A tyrosine on one of the target's helices stood at the centre of this binding site, with several antibody side chains gathered around its ring. The target was an excisionase-family DNA binding domain from Roseovarius, and the binder was an antibody Fv with a heavy chain (HC) and a light chain (LC).

Target sequence: MMNSKRKKVFFSIKEVADTLGVNERTVRRWITVGDLSGHRVGRQWRISLQDIEAFLSERYSRAHATSAKVLFWNV

Starting binder: VH: QVQLQQPGAELVMPGASVKLSCKASGYNSLYYIIHWVKQRPGEGLEWIGEIVPLLGITNDNQKFKGKATLTVDKSSSTAYMQLSSLTSEDSAVYYCARSPIVDEDGRAMDYWGQGTSVTVSS VL: DIQMTQSPSSLSASLGGKVTITCKASQDISGPLAWYQHKPGKGPRLLIHYASILRPGIPSRFSGSGSGRDYSFSISNLEPVDIATYYCLQYYGVLTFGAGTKLELK

Here is the predicted structure of the unmutated complex.
């Protein structure tokens, strides 16, 4: 069954913000502090799917590591 | 608009398994966590676990280990929960709900399905 | 796991009145606390997140406050549509709900 879903290679800051439900200022902060990777092509940022997945994986793991650290320190 | 569609009811035999569905629409479901919540008749809400479709990661309440298995079909934007070895204790309404993977604003589970009522016959 | 002790289990109040529901966590959760309204036959409805932030579209007669272990939720100017069961949820760690508060009007 053919599916018309296309692989998106790069995202703009606006597209990342819309996708993740945050404002563009937040995405720019993530890039500035180095949490979210990307590169410039001219005057625009290009953020890959791999960059987004790495960022989300780190943030999800950090949230769970905080809970794990609490349990660890209580032993 | 954001929707999580669940079938209304399932009637199942003791000892069998059932696979509950939660179809997401109106948003990009890969980038949101799907949670599952149980409510027995006359009782409160109990978190079963969550799945992160983009990352393929699950995080489950230890109480439901071996009872509930969470999966996702990314192509259909549908999350599934399989309940195994059904007993009368599993008769409940089961909800799915979403939350952001990155919850900068602490939005929690902001959209819920209407629930599937599972009845395990005697 | 973090236990949430919700009080009271039920309450009855007059139209136009005010009610307050509390949740106490078994440990410091530092803010990730939500309040849900649940009516029979429907999915729970998020009212308040991060202890005190009203979800867009929720009337200002709903409010929440608290920090640390102690959290409160209030409804002022009670209306018939407020008949429901209310739950707190902590999402600091493994998600746990309070036992619920059934609200009835006199």
């Amino acid at each position: 069954m053919m599916n018309s879903k296309r692989k998106k290679v790069f995202f703009s800051i606006k597209e990342v913000a819309d996708t993740l439900g945050v404002n563009e200022r937040t995405v720019r902060r993530w890039i500035t502090v180095g949490d979210l990777s990307g590169h410039r092509v001219g005057r625009q940022w290009r953020i890959s799917l791999q960059d987004i997945e790495a960022f989300l994986s780190e943030r999800y793991s950090r949230a769970h590591a905080t809970s794990a650290k609490v349990l660890f320190w209580n032993v | 608009q954001v929707q999580l569609q669940q079938p209304g009811a399932e009637l199942v035999m003791p000892g069998a398994s059932v696979k509950l569905s939660c179809k997401a629409s109106g948003y990009n479901s890969l980038y949101y966590i799907i949670h599952w919540v149980k409510q027995r008749p006359g009782e409160g809400l109990e978190w079963i676990g969550e799945i992160v479709p983009l990352l393929g990661i699950t995080n489950d309440n230890q109480k439901f280990k071996g009872k509930a298995t969470l999966t996702v079909d990314k192509s259909s934007s549908t999350a599934y929960m399989q309940l195994s070895s059904l007993t009368s204790e599993d008769s409940a309404v089961y909800y799915c709900a979403r939350s952001p993977i990155v919850d900068e604003d602490g939005r929690a589970m902001d959209y819920w399905g209407q629930g599937t009522s599972v009845t395990v016959s005697s | 796991d973090i236990q949430m002790t919700q009080s009271p289990s039920s309450l009855s109040a007059s139209l136009g009145g005010k009610v307050t529901i509390t949740c106490k966590a078994s440990q410091d959760i530092s803010g990730p606390l939500a309040w849900y309204q649940h009516k029979p036959g429907k999915g729970p409805r998020l009212l308040i997140h991060y202890a005190s932030i009203l979800r867009p579209g929720i009337p200002s007669r709903f409010s929440g406050s608290g920090s640390g272990r102690d959290y409160s939720f209030s409804i002022s100017n009670l209306e018939p549509v407020d008949i429901a069961t209310y739950y707190c949820l902590q999402y600091y760690g493994v998600l746990t709900f309070g036992a619920g508060t059934k609200l009835e009007l006199k």

All structures and effects on binding described here were estimates from a structure prediction model, and none was measured. Numbering is sequential along each chain. Binder residues carry a chain label, and unlabelled residues belong to the target.

The central tyrosine was Tyr60. In the starting design, HC Ile33 of CDR-H1, HC Glu50, Val52, Leu55 and Ile57 of CDR-H2, and HC Ile101 of CDR-H3 all lay against it. To one side, HC Tyr31 covered a largely nonpolar patch, while CDR-H3 reached Trp30, Phe55 and two arginines.

The first mutant, HC Val52→Tyr, ranked worse than the starting design. Valine had rested against Tyr60, but with tyrosine the complex could not be modelled reliably. The larger ring or its hydroxyl may have been difficult to accommodate.

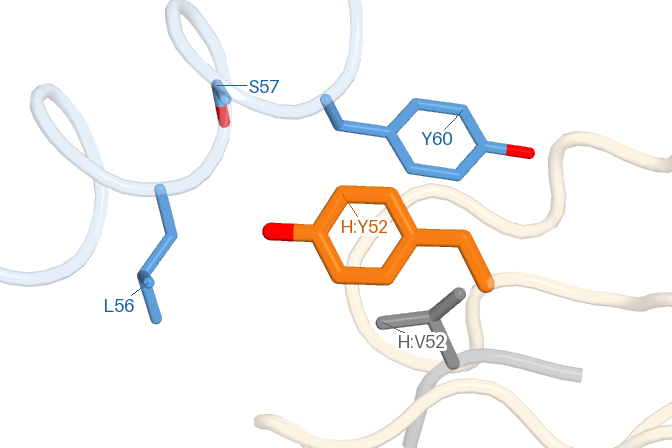
HC Val52→Tyr near Leu56, Ser57 and Tyr60, with the old side chain in gray, the new one in orange and target residues in blue. In every panel, a dashed line is a polar contact in that particular model; a bond that most other predictions lack is treated as absent in the text.

HC Val52→Phe was predicted to be harmless, ranking about level with the start. The binder shifted, phenylalanine touched Leu56 as well as Tyr60, and HC Ile101 reached Arg59. Since a ring could fit, tyrosine's difficulty probably lay in its hydroxyl. The extra contacts brought no advantage, so valine stayed.

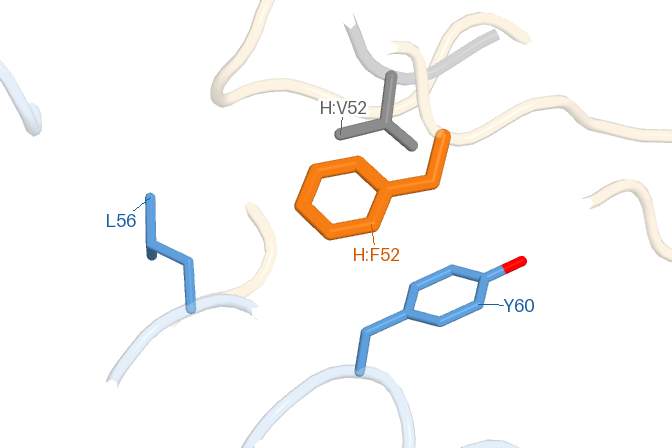
HC Val52→Phe beside Leu56 and Tyr60.

HC Asn59→Ser also left the ranking essentially unchanged and was not kept. Although the binder moved, both side chains only grazed Tyr60 and His64, suggesting that little depended on this position.

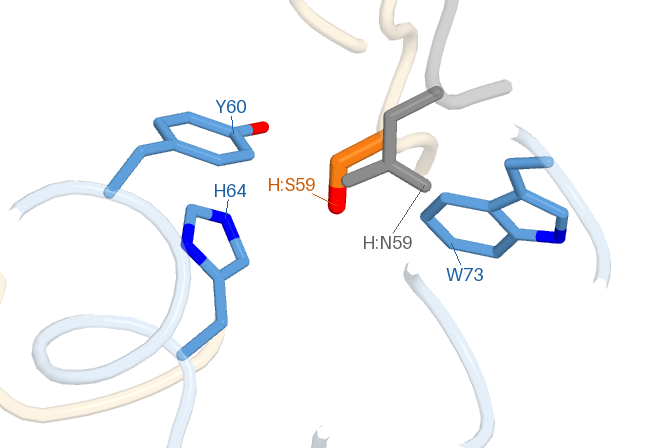
HC Asn59→Ser near Tyr60, His64 and Trp73.

The substitution HC Ile33→Phe was predicted to be very harmful. Isoleucine had pressed against Tyr60, whereas the mutant had no dependable placement on the target. A rigid ring may have been too bulky for this part of the cluster.

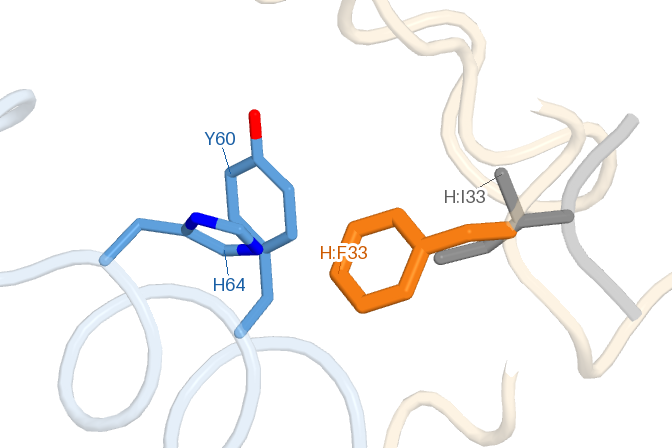
HC Ile33→Phe near Tyr60 and His64.

With HC Tyr31→Asp, the design ranked worse. Tyrosine had covered Thr19, Leu20, Ile52 and Leu56, and without it the binding arrangement was uncertain. A short, charged side chain was presumably a poor partner for this patch, because burying a carboxylate costs it its surrounding water.

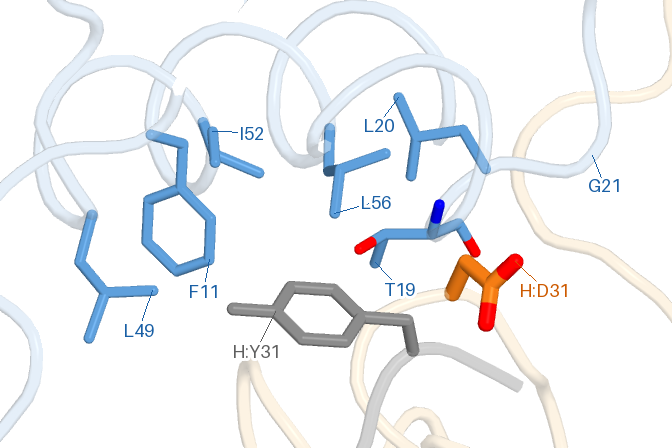
HC Tyr31→Asp with Thr19, Leu20, Ile52, Leu56 and neighbouring target residues.

HC Leu55→Val was predicted to be harmful. Leucine had lain against Ser57 and Tyr60, and the valine mutant yielded no trustworthy complex. Valine is shorter and branches nearer the backbone, so it may have lacked the necessary reach.

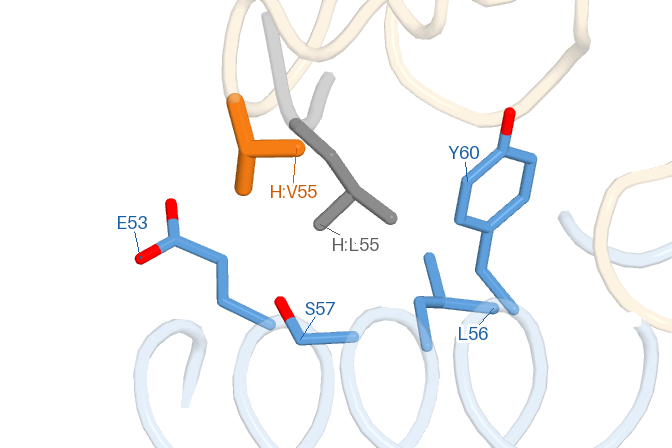
HC Leu55→Val near Glu53, Leu56, Ser57 and Tyr60.

HC Arg107→Gln ranked worse too. Arginine had donated a hydrogen bond to the backbone of Gly21, which may have helped anchor the starting arrangement. With glutamine, the binder's position was too uncertain to confirm that explanation.

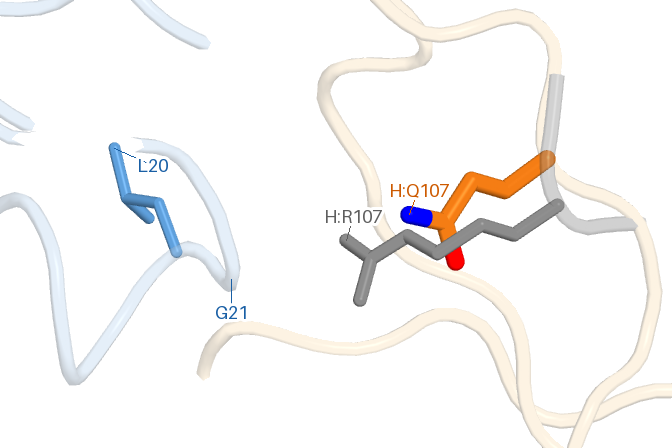
HC Arg107→Gln near Leu20 and Gly21.

The mutant HC Pro100→Ser ranked far better and became the best design so far. Neither residue made a consistent contact with the target, but the binder settled differently and HC Val102 gained contact with Leu20. Proline restricts the backbone, so replacing it may have let CDR-H3 adopt a more suitable shape.

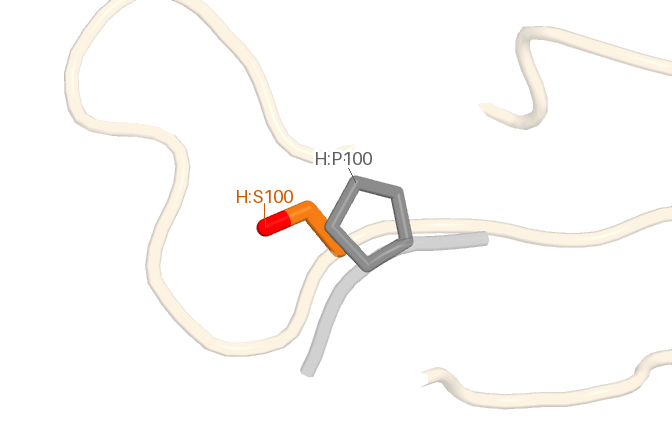
HC Pro100→Ser, with no target residue close enough to be drawn.

Added to that design, HC Asn28→Asp was predicted to be helpful, and the best design so far now carried both HC Asp28 and Ser100. The binder shifted, yet both asparagine and aspartate only brushed Thr19, so direct contacts did not explain the gain. Attraction to nearby Arg6 was one possibility.

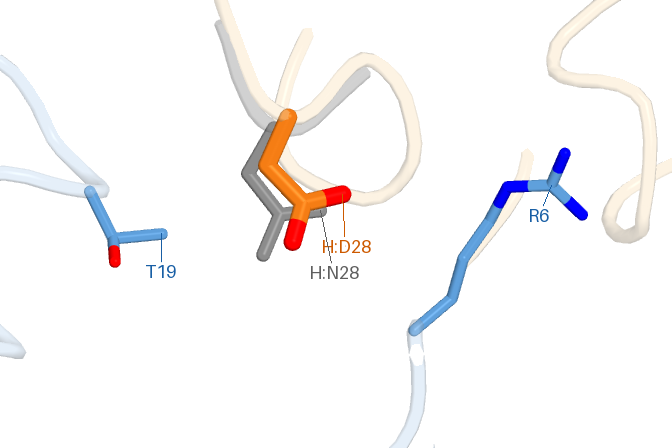
HC Asn28→Asp near Arg6 and Thr19, with the old binder laid onto the new pose.

HC Arg107→Gly was predicted to make little difference and was not adopted. By this stage, arginine no longer bonded to Gly21 and only skimmed Ala63, while glycine made no lasting contact. The changed setting could explain why replacing arginine had been costly earlier but was tolerated here.

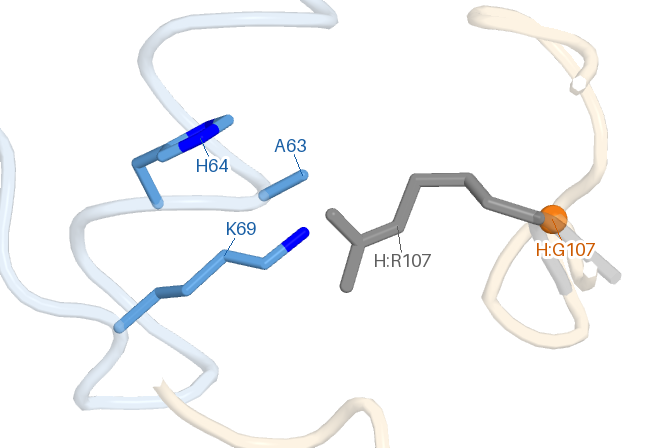
HC Arg107→Gly near Ala63, His64 and Lys69.

HC Asn59→Leu ranked about the same as the best design so far. Asparagine had lightly touched Tyr60, His64, Lys69 and Asn74. Leucine settled against His64, but the binder moved and HC Glu50 lost its hydrogen bond to that histidine. The two effects may have cancelled, and asparagine remained.

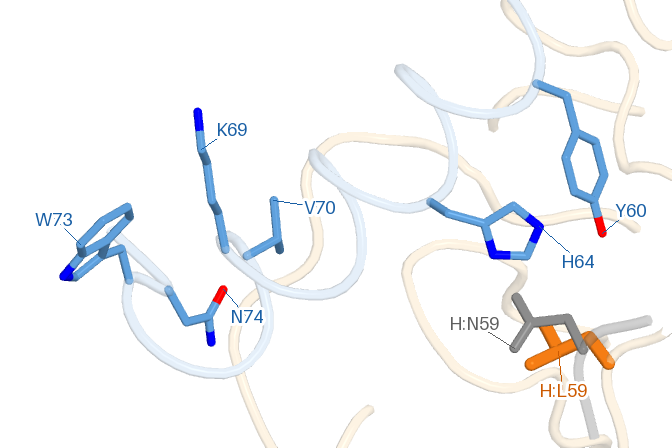
HC Asn59→Leu with Tyr60, His64, Lys69, Asn74 and neighbouring target residues.

The prediction for HC Tyr31→Gly was that it would be very harmful. Tyrosine had been covering Thr19, Leu20, Leu49, Ile52 and Leu56, a patch that glycine hardly reached. As the binder shifted, HC Tyr32 lost its hydrogen bonds to the backbone of Thr19, Leu20 and Gly21. New contacts from HC Asp28 and Leu30 to Thr19, and from HC Asn59 to His64, did not compensate. The ring apparently both filled the patch and held its neighbour in place.

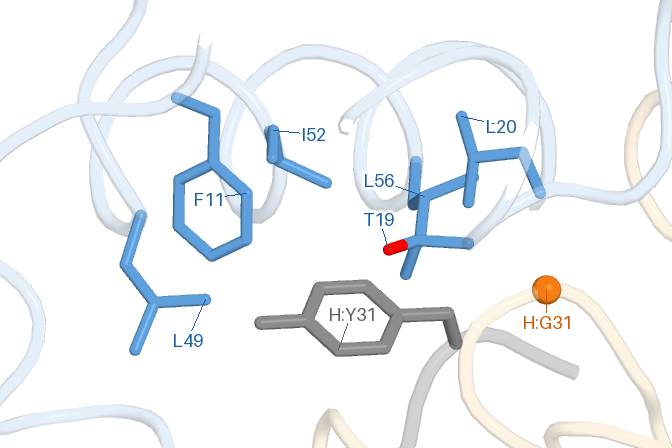
HC Tyr31→Gly with Phe11, Thr19, Leu20, Leu49, Ile52 and Leu56.

HC Leu55→Val, now made in the design carrying HC Asp28 and Ser100, ranked far worse. Valine lay against Glu53 in place of leucine's partner Ser57, and HC Asp28 drew closer to Thr19. Leucine's length and shape seemed to matter in both backgrounds.

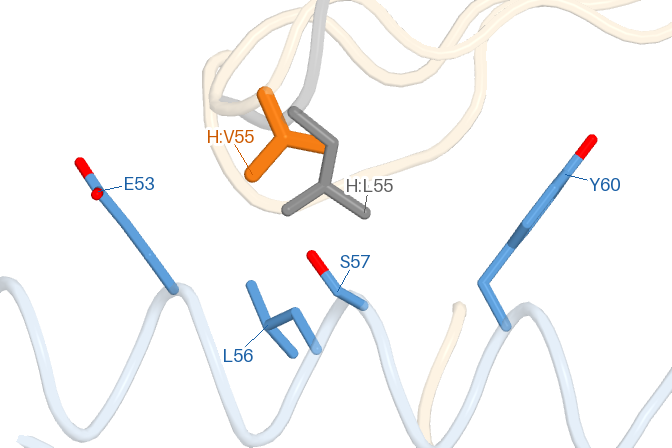
HC Leu55→Val alongside Glu53, Leu56, Ser57 and Tyr60.

HC Arg107→Trp was predicted to be harmless, with no gain that would carry it forward. Where arginine had just reached Ala63, tryptophan rested on both Ala63 and Tyr60, and in the shifted complex HC Glu104 gained a hydrogen bond to Trp30. With glycine and tryptophan ranking alike, this position appeared permissive in this background.

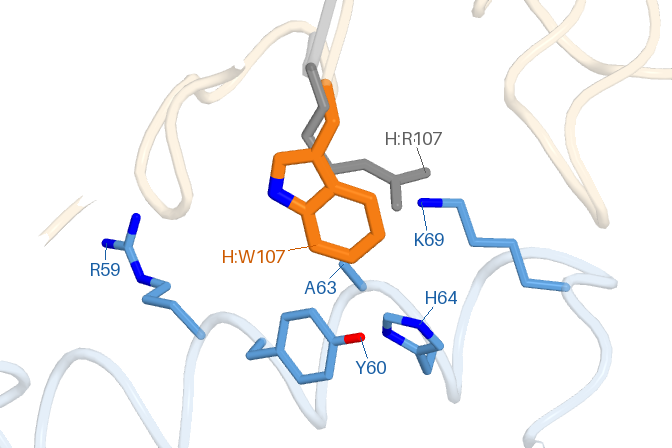
HC Arg107→Trp with Tyr60, Ala63 and neighbouring target residues.

With HC Val102→Phe, the ranking was far worse. Phenylalanine kept valine's contacts with Leu20, Trp30 and Phe55 and added Leu56 and Arg59, while HC Glu104 gained a salt bridge to Arg29 and a hydrogen bond to Trp30. However, the binder moved, separating HC Tyr31 from Leu49 and breaking the bond from HC Tyr32 to the Thr19 backbone. The larger side chain may have pried CDR-H1 out of position, at a cost that its added contacts could not repay.

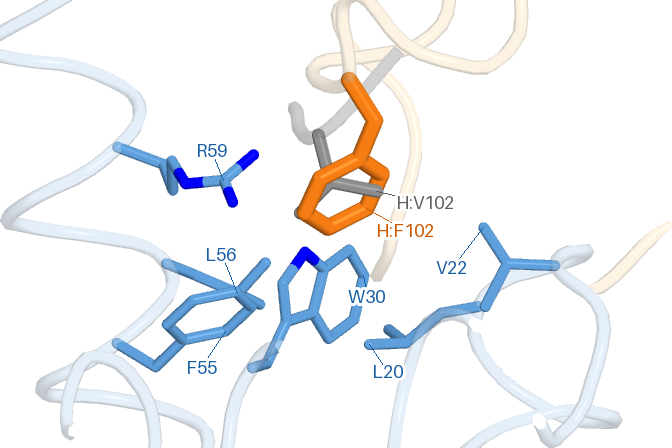
HC Val102→Phe among Leu20, Val22, Trp30, Phe55, Leu56 and Arg59.

HC Leu55→Thr was predicted to be strongly harmful. Leucine's close contact with Ser57 faded to a light touch, the binder shifted, and HC Asp28 closed on Thr19. Threonine shares valine's short, beta-branched shape, so the results together pointed to shape more than polarity.

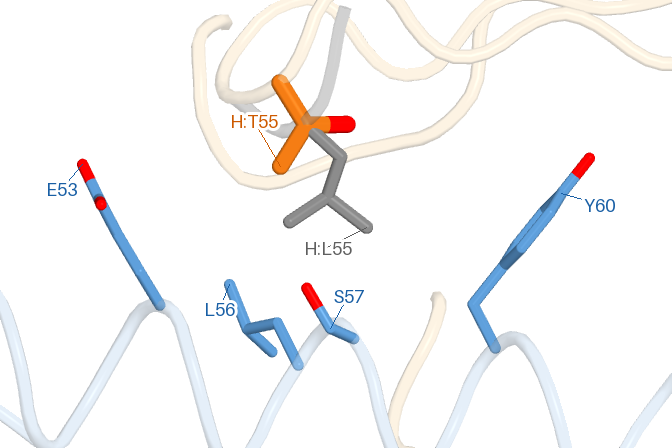
HC Leu55→Thr near Glu53, Leu56, Ser57 and Tyr60.

HC Asp28→Ile ranked far worse. Both residues made only glancing contact with Thr19, leaving the loss unexplained by contacts. Since aspartate had also outranked asparagine, a negative charge near Arg6 or an effect on loop shape may have been responsible.

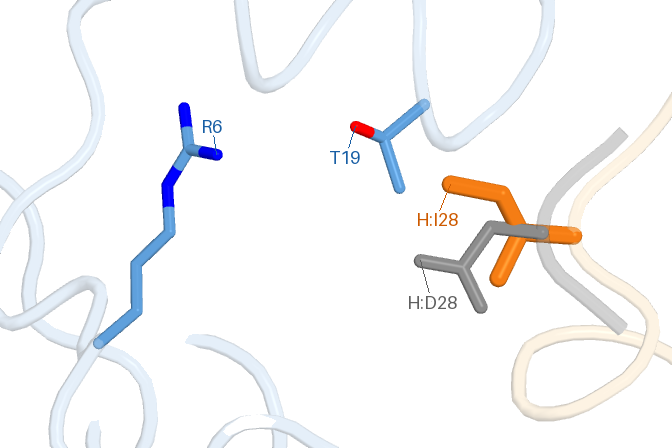
HC Asp28→Ile near Arg6 and Thr19.

The substitution HC Tyr31→Phe was predicted to be helpful and was kept. Phenylalanine retained tyrosine's contacts with Thr19, Leu20, Leu49, Ile52 and Leu56 and also reached Phe11. The binder adjusted, bringing HC Leu55 onto Tyr60 and taking HC Val102 off Leu20. Losing the hydroxyl probably let the ring sit more comfortably in this nonpolar patch, consistent with the poor showing of aspartate and glycine.

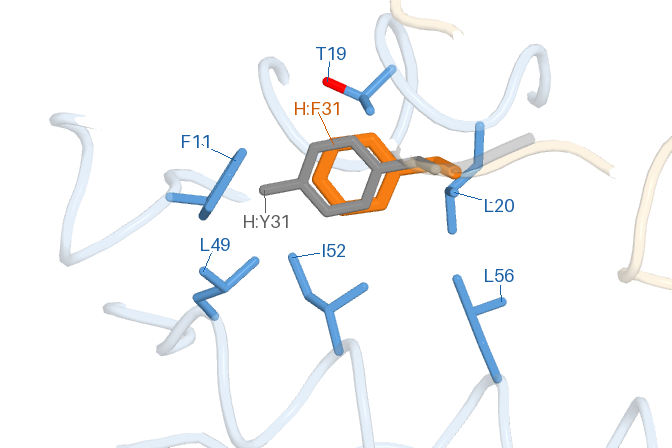
HC Tyr31→Phe with Phe11, Thr19, Leu20, Leu49, Ile52 and Leu56.

That mutant was the best design overall. It combined HC Asn28→Asp, Tyr31→Phe and Pro100→Ser with an unchanged LC, ranked far better than the start, and had a confidently predicted interface.

Final binder: VH: QVQLQQPGAELVMPGASVKLSCKASGYDSLFYIIHWVKQRPGEGLEWIGEIVPLLGITNDNQKFKGKATLTVDKSSSTAYMQLSSLTSEDSAVYYCARSSIVDEDGRAMDYWGQGTSVTVSS VL: DIQMTQSPSSLSASLGGKVTITCKASQDISGPLAWYQHKPGKGPRLLIHYASILRPGIPSRFSGSGSGRDYSFSISNLEPVDIATYYCLQYYGVLTFGAGTKLELK

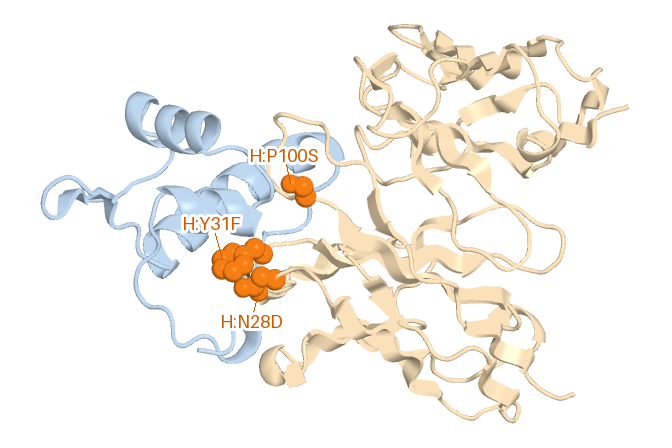
The whole final complex, with the target in pale blue, the binder in pale orange and side chains that differ from the start as orange spheres.

For this target, the predictions favored a nonpolar ring at HC 31, filling the patch formed by Phe11, Thr19, Leu20, Leu49, Ile52 and Leu56, with HC Tyr32 bonded to the adjacent target backbone. Around Tyr60, they favored aliphatic side chains, notably HC Ile33 and Leu55, supported by HC Val52, Ile57 and Ile101. The compact HC Val102 suited Trp30 and Phe55. Polar contacts came from HC Glu50 to Tyr60 and His64, HC Asp103 to Arg59, and HC Glu104 to Trp30, although these positions were never varied. With little or no direct contact, serine was preferred at HC 100 and aspartate at HC 28. HC 59 tolerated both changes tried, while HC 107 was tolerant only in the later background.

The predictions argued against aspartate or glycine at HC 31, phenylalanine at HC 33 or 102, tyrosine at HC 52, short beta-branched residues at HC 55 and isoleucine at HC 28. Above all, they favored side chains that fitted their own patch without displacing their neighbours, since extra contacts alone did not ensure a better rank.